Reworking a nanobody interface against a GyrI-like protein, one round at a time

The target is the GyrI-like domain-containing protein from Methanocrinis.

Target sequence: MSQYEIKIKNVPALRVASLWGKGLPFAVTVPEAYEELAAWMAKKSIPLPSGSPMGLALYYDDPASVPPEEVRFKVAMPVAAETPE

Starting nanobody, numbered sequentially along the chain: EVQLVESGGGLVQAGGSLGLSCSASGLISRIVASGWYRQAPGKQREFVARILSDGSTKYADTVKGRFTISRDNAKNTVYLQMNSLKPEDTAVYYCSSVDDNLPFYWGQGTLVTVSS

Structure prediction before any mutation:
Amino acid sequence: MSQYEIKIKNVPALRVASLWGKGLPFAVTVPEAYEELAAWMAKKSIPLPSGSPMGLALYYDDPASVPPEEVRFKVAMPVAAETPE
Amino acid sequence: EVQLVESGGGLVQAGGSLGLSCSASGLISRIVASGWYRQAPGKQREFVARILSDGSTKYADTVKGRFTISRDNAKNTVYLQMNSLKPEDTAVYYCSSVDDNLPFYWGQGTLVTVSS
Repeated sequence: MSQYEIKIKNVPALRVASLWGKGLPFAVTVPEAYEELAAWMAKKSIPLPSGSPMGLALYYDDPASVPPEEVRFKVAMPVAAETPE
Repeated sequence: EVQLVESGGGLVQAGGSLGLSCSASGLISRIVASGWYRQAPGKQREFVARILSDGSTKYADTVKGRFTISRDNAKNTVYLQMNSLKPEDTAVYYCSSVDDNLPFYWGQGTLVTVSS
């Protein structure tokens, strides 16, 4: 019946640099938020991650329940454990 | 797992042109954004250009008017045409992509060397 395999995993804690974004369509706003986060990391001399995938998106609102321009999300990129706050 | 593979790098004289390509392989089905970053020796990786699925583009100020990003949806391939190359464009160029599940990926890079 389900076309998905669902697993519960332990994952290691990640230290991330993150940025709030908002608005639909995510095909535009999420890439723009990644670009802004990367620019901020470069300005702070924080290396962009070398792995792939190098970024995560976190969603905080149901798009059906809020105005499209107000839908909240975060983008995040892993950083070294010793990176200052 | 998605892999991005860059190609087309090499040595070129200042004032010359070079085209880069980036192919997606693996289970990537829909790319919503594609782009290029670069890293020169001793510098941080920096944004170069990106193209969204609606065709809109953005360029770093340092490359505007010289570089053109484009995409062939049928091949899941993004291109960077680099014209009027300068020694300052010497870098490893990294392809990037965001797929429709919205994680961000990039490849292993291709070296471009611009000699004076």

All structures and binding effects described here are inferred by computation; none has been observed in an experiment.

Round 1. The change is F104R, in CDR3. In the starting design, F104 packs against the target's Y34, M54, G55 and M77, and its backbone hydrogen-bonds with the backbones of M54 and G55. The change is predicted to diminish binding severely, so the starting design remains the current lead. The model finds no reliable placement for R104. A likely reason is that a charged side chain suits this largely nonpolar patch poorly.

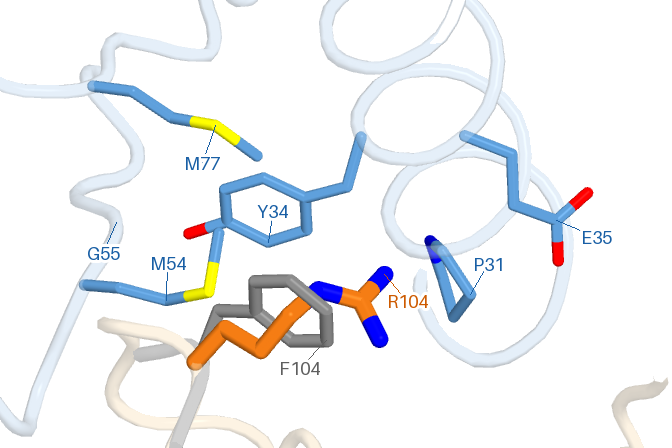
F104R laid onto the earlier design's pose, with the old side chain gray, the new one orange, and target residues including Y34, M54, G55 and M77 blue. The close-ups each come from a single predicted structure, whose polar contacts are dashed; some don't hold up in repeat predictions, and the text doesn't count them.

Round 2. Two changes come together: L52E in CDR2 and F104I in CDR3. L52 packs against V28 and P31 on a target helix, while F104 has the contacts described in round 1. Predicted affinity is lower, and the lead stands. Neither new residue is placed with confidence. Glutamate's charge probably fits poorly beside V28 and P31, but the pair cannot show how much each change contributes.

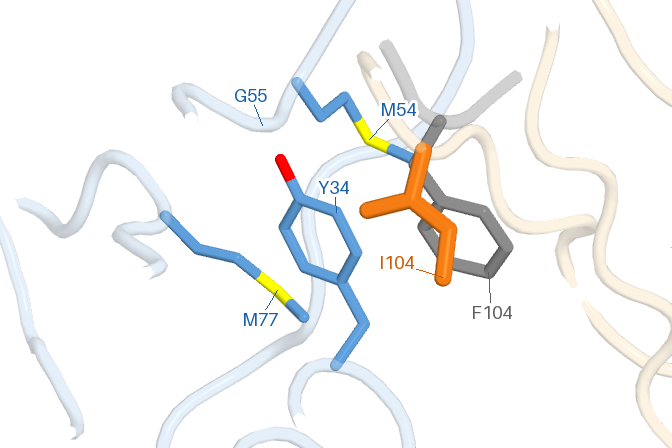
The F104I change beside target residues Y34, M54, G55 and M77.

Round 3. The change is D54G, in CDR2. D54 sits at the edge of the interface, making only slight contact with the target's V28. Predicted binding is essentially unchanged, and D54 stays in the lead. G54 has no lasting contact with the target. The likely reason is simple: the aspartate side chain had little contact to lose.

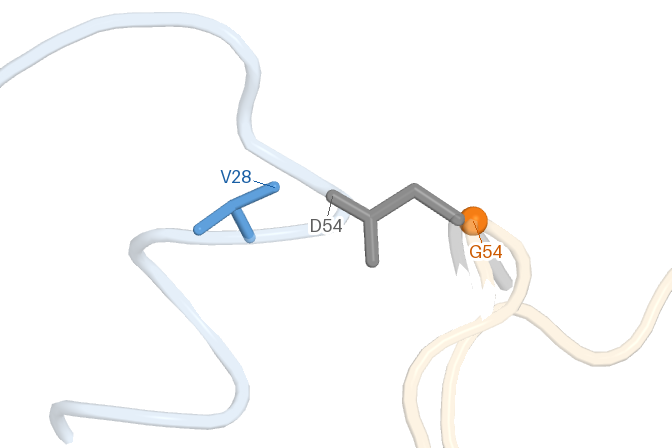
The D54G change near target residue V28.

Round 4. L52F and D54E are made together, both in CDR2. L52 packs against the target's V28 and P31; D54 grazes V28. The pair is predicted to destabilize the complex, and the lead is kept. The model gives no dependable position for F52 or E54. Phenylalanine is bulkier than leucine and may not fit as well, though this round does not separate its effect from that of D54E.

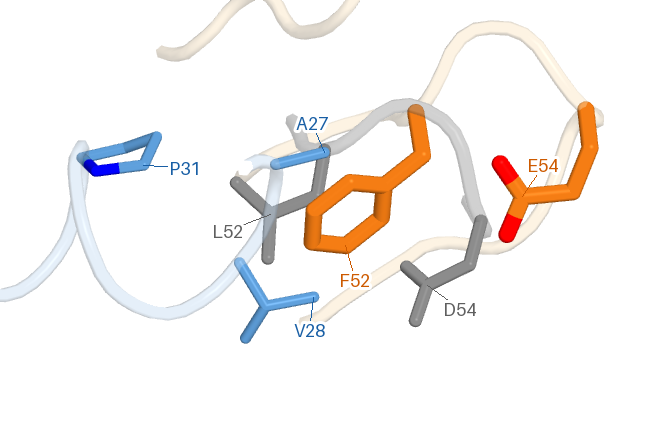
The L52F and D54E changes near target residues A27, V28 and P31.

Round 5. K58Y replaces a CDR2 lysine that forms a salt bridge with the target's E35. The predicted loss of affinity is large, and K58 remains. No trustworthy pose emerges for Y58. Tyrosine carries no positive charge to pair with the glutamate, which probably accounts for at least part of the loss.

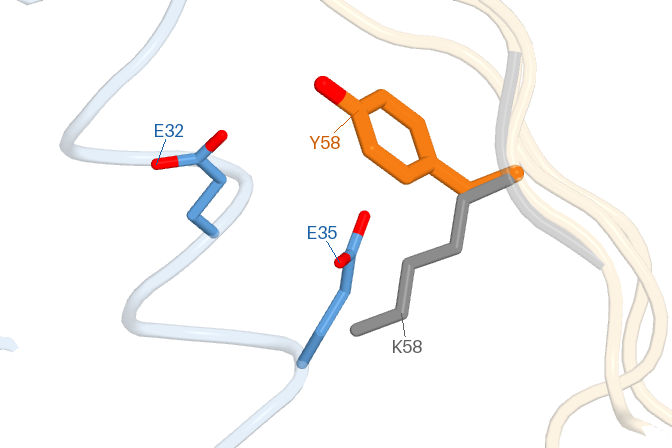
K58Y laid onto the earlier design's pose, near target residues E32 and E35.

Round 6. Here the change is A33V, in CDR1. A33 packs against the target's P31. The complex is predicted to be less stable with valine, so the alanine is retained. V33 has no confidently modeled position. Both residues are nonpolar, so the extra bulk of valine is the likelier problem.

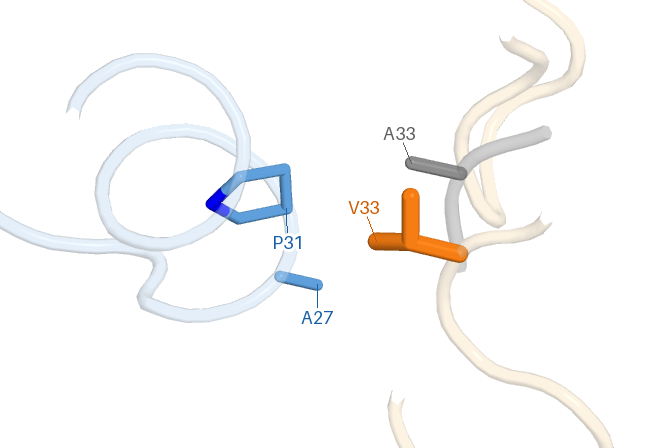
The A33V change beside target residues A27 and P31.

Round 7. L52D is made alone, again at the CDR2 leucine that packs against the target's V28 and P31. It is predicted to diminish binding, and L52 stays in the lead. The modeling leaves D52's position uncertain. As with the glutamate of round 2, a negative charge probably suits these nonpolar neighbors poorly.

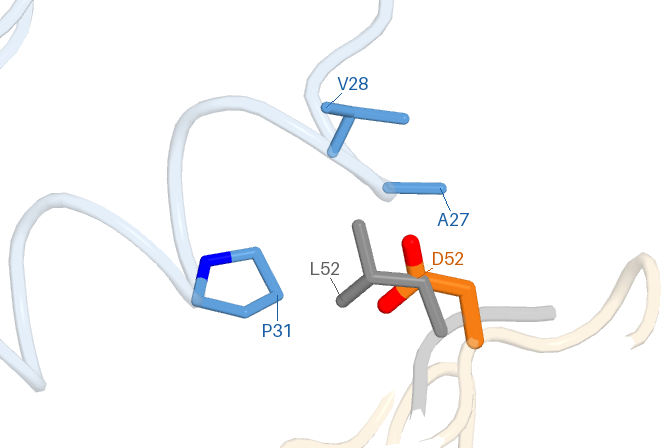
The L52D change near target residues A27, V28 and P31.

Round 8. F104A returns to CDR3 position 104, where F104 packs against Y34, M54, G55 and M77 and pairs through its backbone with M54 and G55. This change is predicted to boost binding, and the design carrying A104 becomes the current lead. A104 still packs against Y34 and keeps the backbone hydrogen bond with G55. Elsewhere, Q44 loses its packing on S45, Y105 its packing on P53, and W106 its hydrogen bond to the backbone of P49. With fewer contacts overall, the listed interactions do not explain the gain.

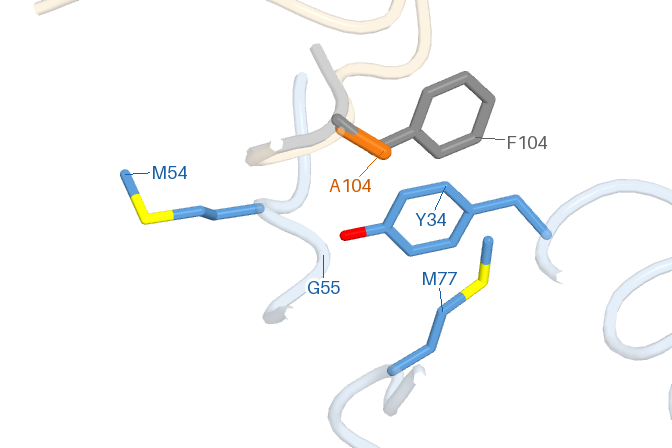
The F104A change beside target residues Y34, M54, G55 and M77.

Round 9. V32G alters CDR1, where V32 packs against the target's A27. Predicted affinity is lower, and the lead keeps its valine. G32 cannot be placed with confidence. Glycine has no side chain to supply nonpolar contact, which is the probable cause.

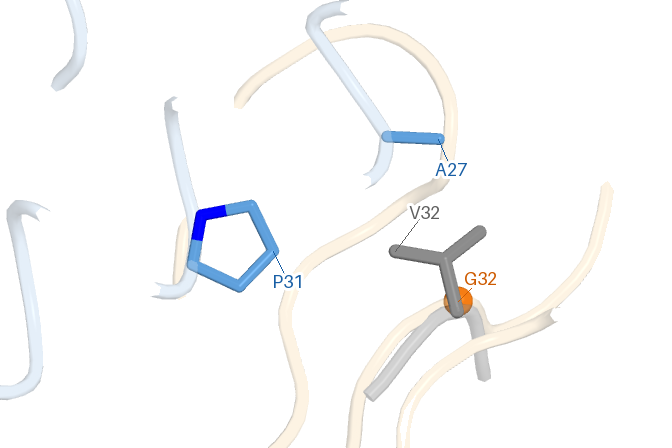
The V32G change near target residues A27 and P31.

Round 10. The change is R50N, in CDR2. R50 forms salt bridges with the target's E32 and E35 and also packs against E35. Asparagine is predicted to destabilize the complex greatly, so R50 stays. The new side chain has no well-supported pose. Asparagine is polar but uncharged, and the missing positive charge likely matters beside two glutamates.

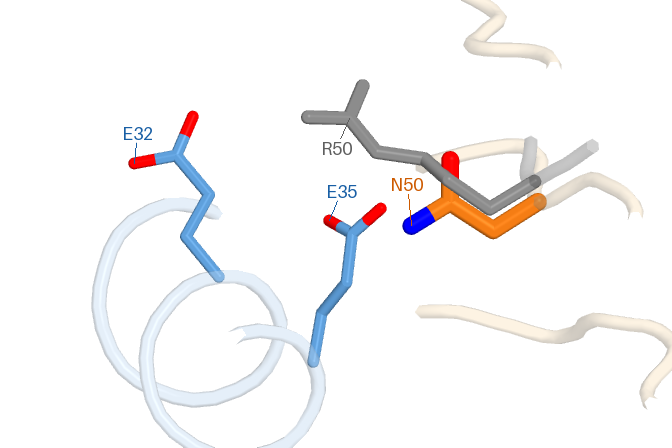
The R50N change facing target residues E32 and E35.

Round 11. L102W swaps one large nonpolar CDR3 residue for a larger one. L102 packs against F26, V30 and Y59, and its backbone hydrogen-bonds to Y34. Predicted binding is about the same, so the change is not carried forward. W102 keeps all of those contacts, adds packing on A27 and gains a hydrogen bond to Y59, while W106 newly packs against A38. Why these additions bring no predicted gain is not clear from the contacts.

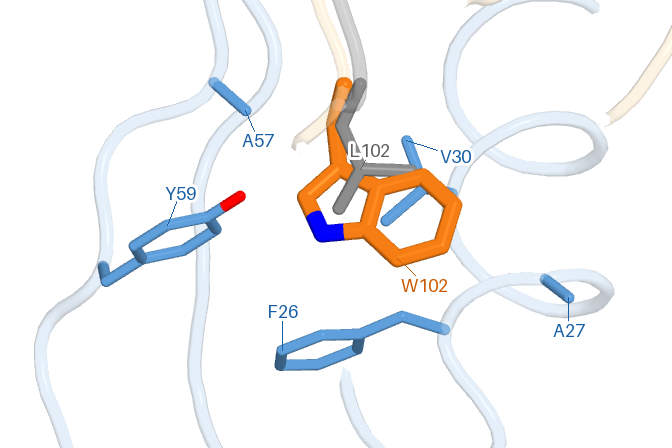
The L102W change among target residues F26, A27, V30, A57 and Y59.

Round 12. A104I revisits position 104 in the lead, where A104 packs against Y34 and shares a backbone hydrogen bond with G55. Predicted affinity is higher, and I104 enters the current lead. The listed contacts are the same as before: packing on Y34 and the backbone bond with G55. Isoleucine's larger nonpolar surface may help, although the contact list does not show it.

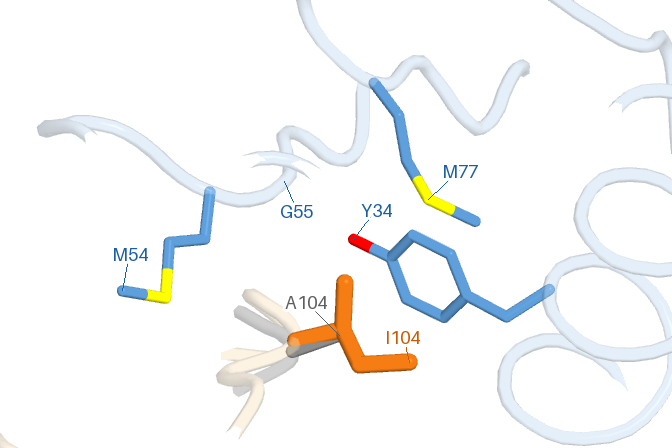
The A104I change beside target residues Y34, M54, G55 and M77.

Round 13. Two CDR3 changes are combined, V98D and I104M. V98 packs against the target's P31 and Y34; I104 packs against Y34 and pairs with G55 through its backbone. The combination is predicted to diminish binding sharply, and the lead is unchanged. Neither D98 nor M104 has a reliable pose. Aspartate's charge is a plausible culprit beside P31, but the effect of I104M remains unresolved.

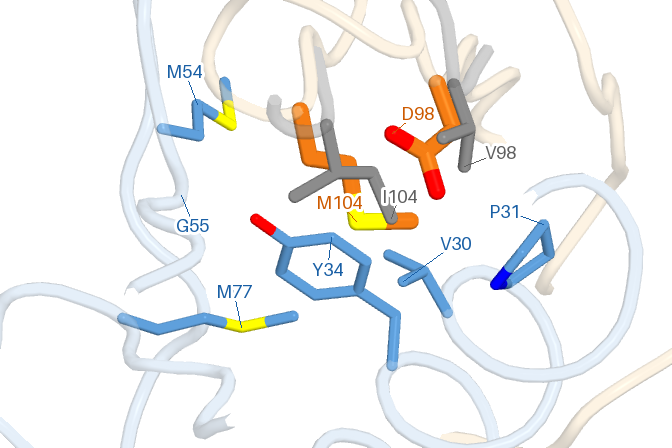
The V98D and I104M changes near target residues including P31, Y34, M54 and G55.

Round 14. L52F in CDR2 is paired with P103L in CDR3. L52 packs against V28 and P31, while P103 makes only light contact with Y34 and G55. The complex is predicted to be much less stable, and both original residues stay. F52 and L103 lack confident placements. The added bulk at position 52 may be to blame, but this round cannot rule out a contribution from P103L.

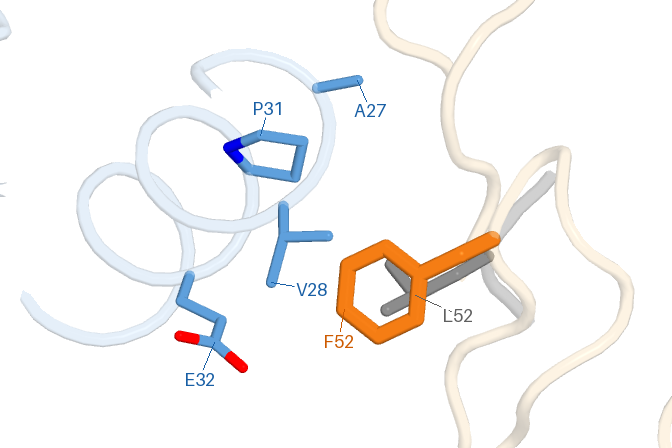
The L52F change near target residues A27, V28, P31 and E32.

Round 15. K58I and P103Y are introduced together. K58 forms its salt bridge with the target's E35; P103 lightly touches Y34 and G55. Predicted affinity is far lower, and the lead holds. The model is unsure where either new residue sits. Isoleucine cannot replace lysine's charge, which probably contributes, while the share due to P103Y is unknown.

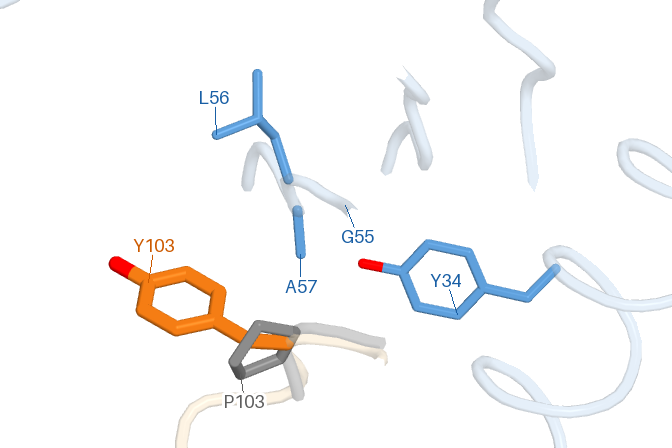
The P103Y change near target residues Y34, G55, L56 and A57.

Round 16. Y105M is a CDR3 change at a residue that packs against the target's M54. It is predicted to weaken binding greatly, and Y105 is retained. M105 has no secure pose in the model. Methionine is nonpolar but lacks tyrosine's aromatic ring and hydroxyl group, either of which may matter here.

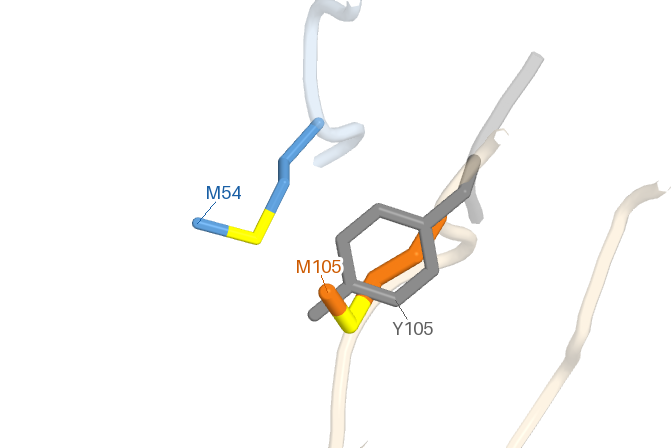
The Y105M change beside target residue M54.

Round 17. L52F is now made alone, against the same leucine contacts with V28 and P31. Binding is predicted to suffer a large loss, so L52 remains in the lead. F52 again has no confident position. This isolates the change as harmful in this lead, and phenylalanine's greater bulk is the likely reason.

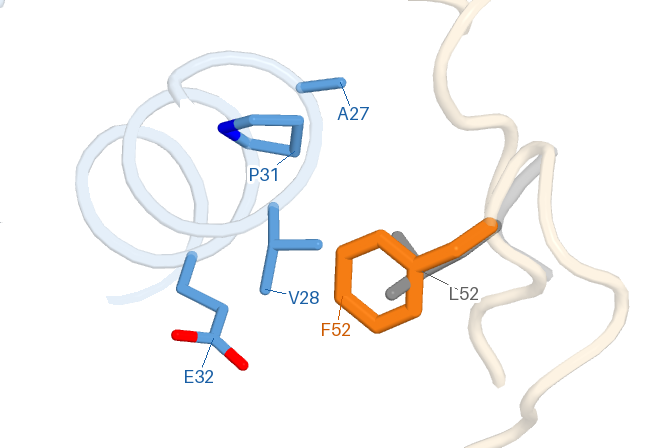
The L52F change, made alone, near target residues A27, V28, P31 and E32.

Round 18. The change is P103A, in CDR3, where P103 lightly touches the target's Y34 and G55. It is predicted to stabilize the complex, and A103 joins the current lead. A103 makes the same light contacts. Elsewhere, R50 gains a salt bridge with E32, while Y105 loses its packing on M54. The added charge pairing may contribute to the gain.

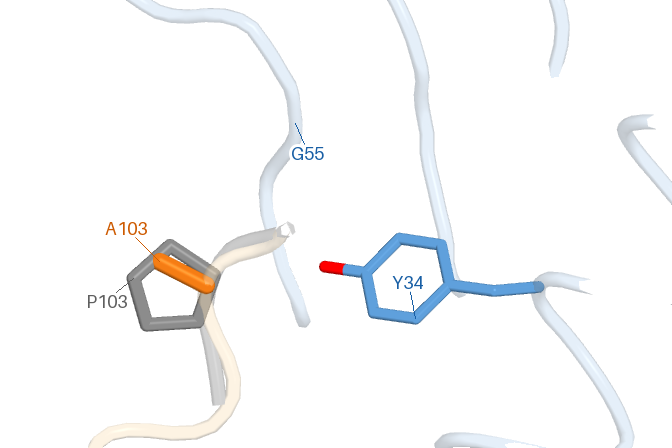
The P103A change near target residues Y34 and G55.

Round 19. D99N and L102Y are made together in CDR3. D99 has no steady contact with the target; L102 packs against F26, V30 and Y59, with a backbone hydrogen bond to Y34. The pair is predicted to boost binding and becomes the lead. N99 still lacks steady contact. Y102 packs against F26, A27 and V30 and keeps the backbone bond, but no longer packs on Y59. The contacts do not explain the gain, nor can it be assigned to either change.

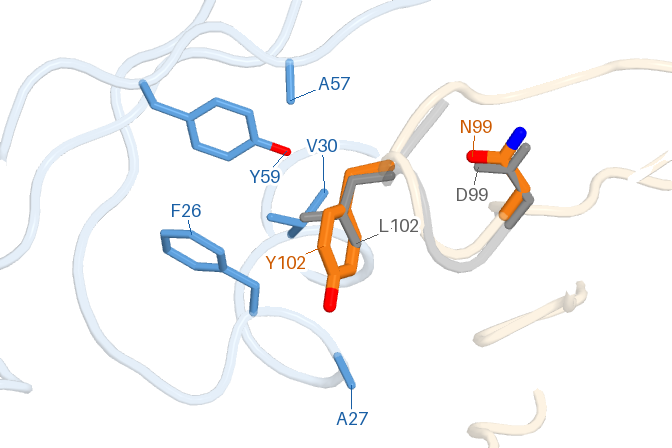
The D99N and L102Y changes near target residues F26, A27, V30, A57 and Y59.

The round 19 design is the overall best, with predicted affinity far higher than that of the starting nanobody. It carries four changes: D99N, L102Y, P103A and F104I.

Final sequence: EVQLVESGGGLVQAGGSLGLSCSASGLISRIVASGWYRQAPGKQREFVARILSDGSTKYADTVKGRFTISRDNAKNTVYLQMNSLKPEDTAVYYCSSVNDNYAIYWGQGTLVTVSS

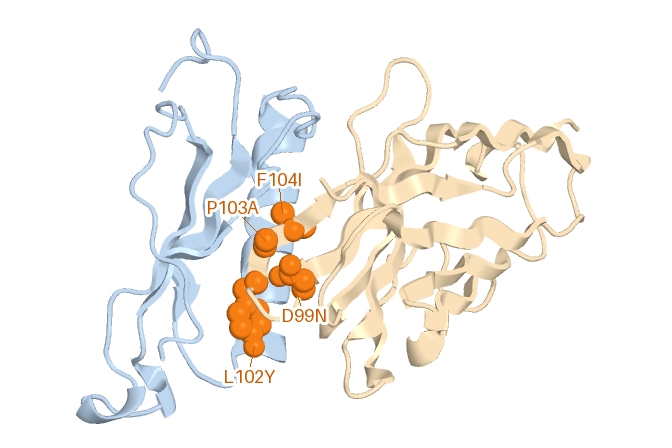
The whole final complex, with the target pale blue, the binder pale orange, and the side chains that differ from the start shown as orange spheres.

What this target wants, as far as the predictions go, is a binder that matches a mostly nonpolar surface edged with acid. For the acidic edge, they favor positive charge at R50 and K58, which both form salt bridges with E35 in the final model. Losing the charge at R50, or replacing K58 with tyrosine, is predicted to be very costly.

Beside V28 and P31, the predictions favor leucine at position 52. Aspartate and phenylalanine each fare worse alone, so both acidic and bulky aromatic replacements are best avoided. In CDR1, A33 is favored over the larger valine, and V32 over glycine.

In CDR3, position 104 favors a nonpolar side chain of moderate size: isoleucine over alanine, and alanine over phenylalanine. Arginine is strongly disfavored, and methionine was tested only alongside V98D. At position 103, alanine is favored over proline; leucine and tyrosine appeared only in losing pairs, so their own effects are uncertain. Position 102 accepts tryptophan without a predicted change, while tyrosine's benefit is tied to D99N. Y105 is strongly favored over methionine, even though its packing on M54 does not seem essential. W106, Y37 and R45 also touch the target in the final model, but they were never varied, so their importance remains untested.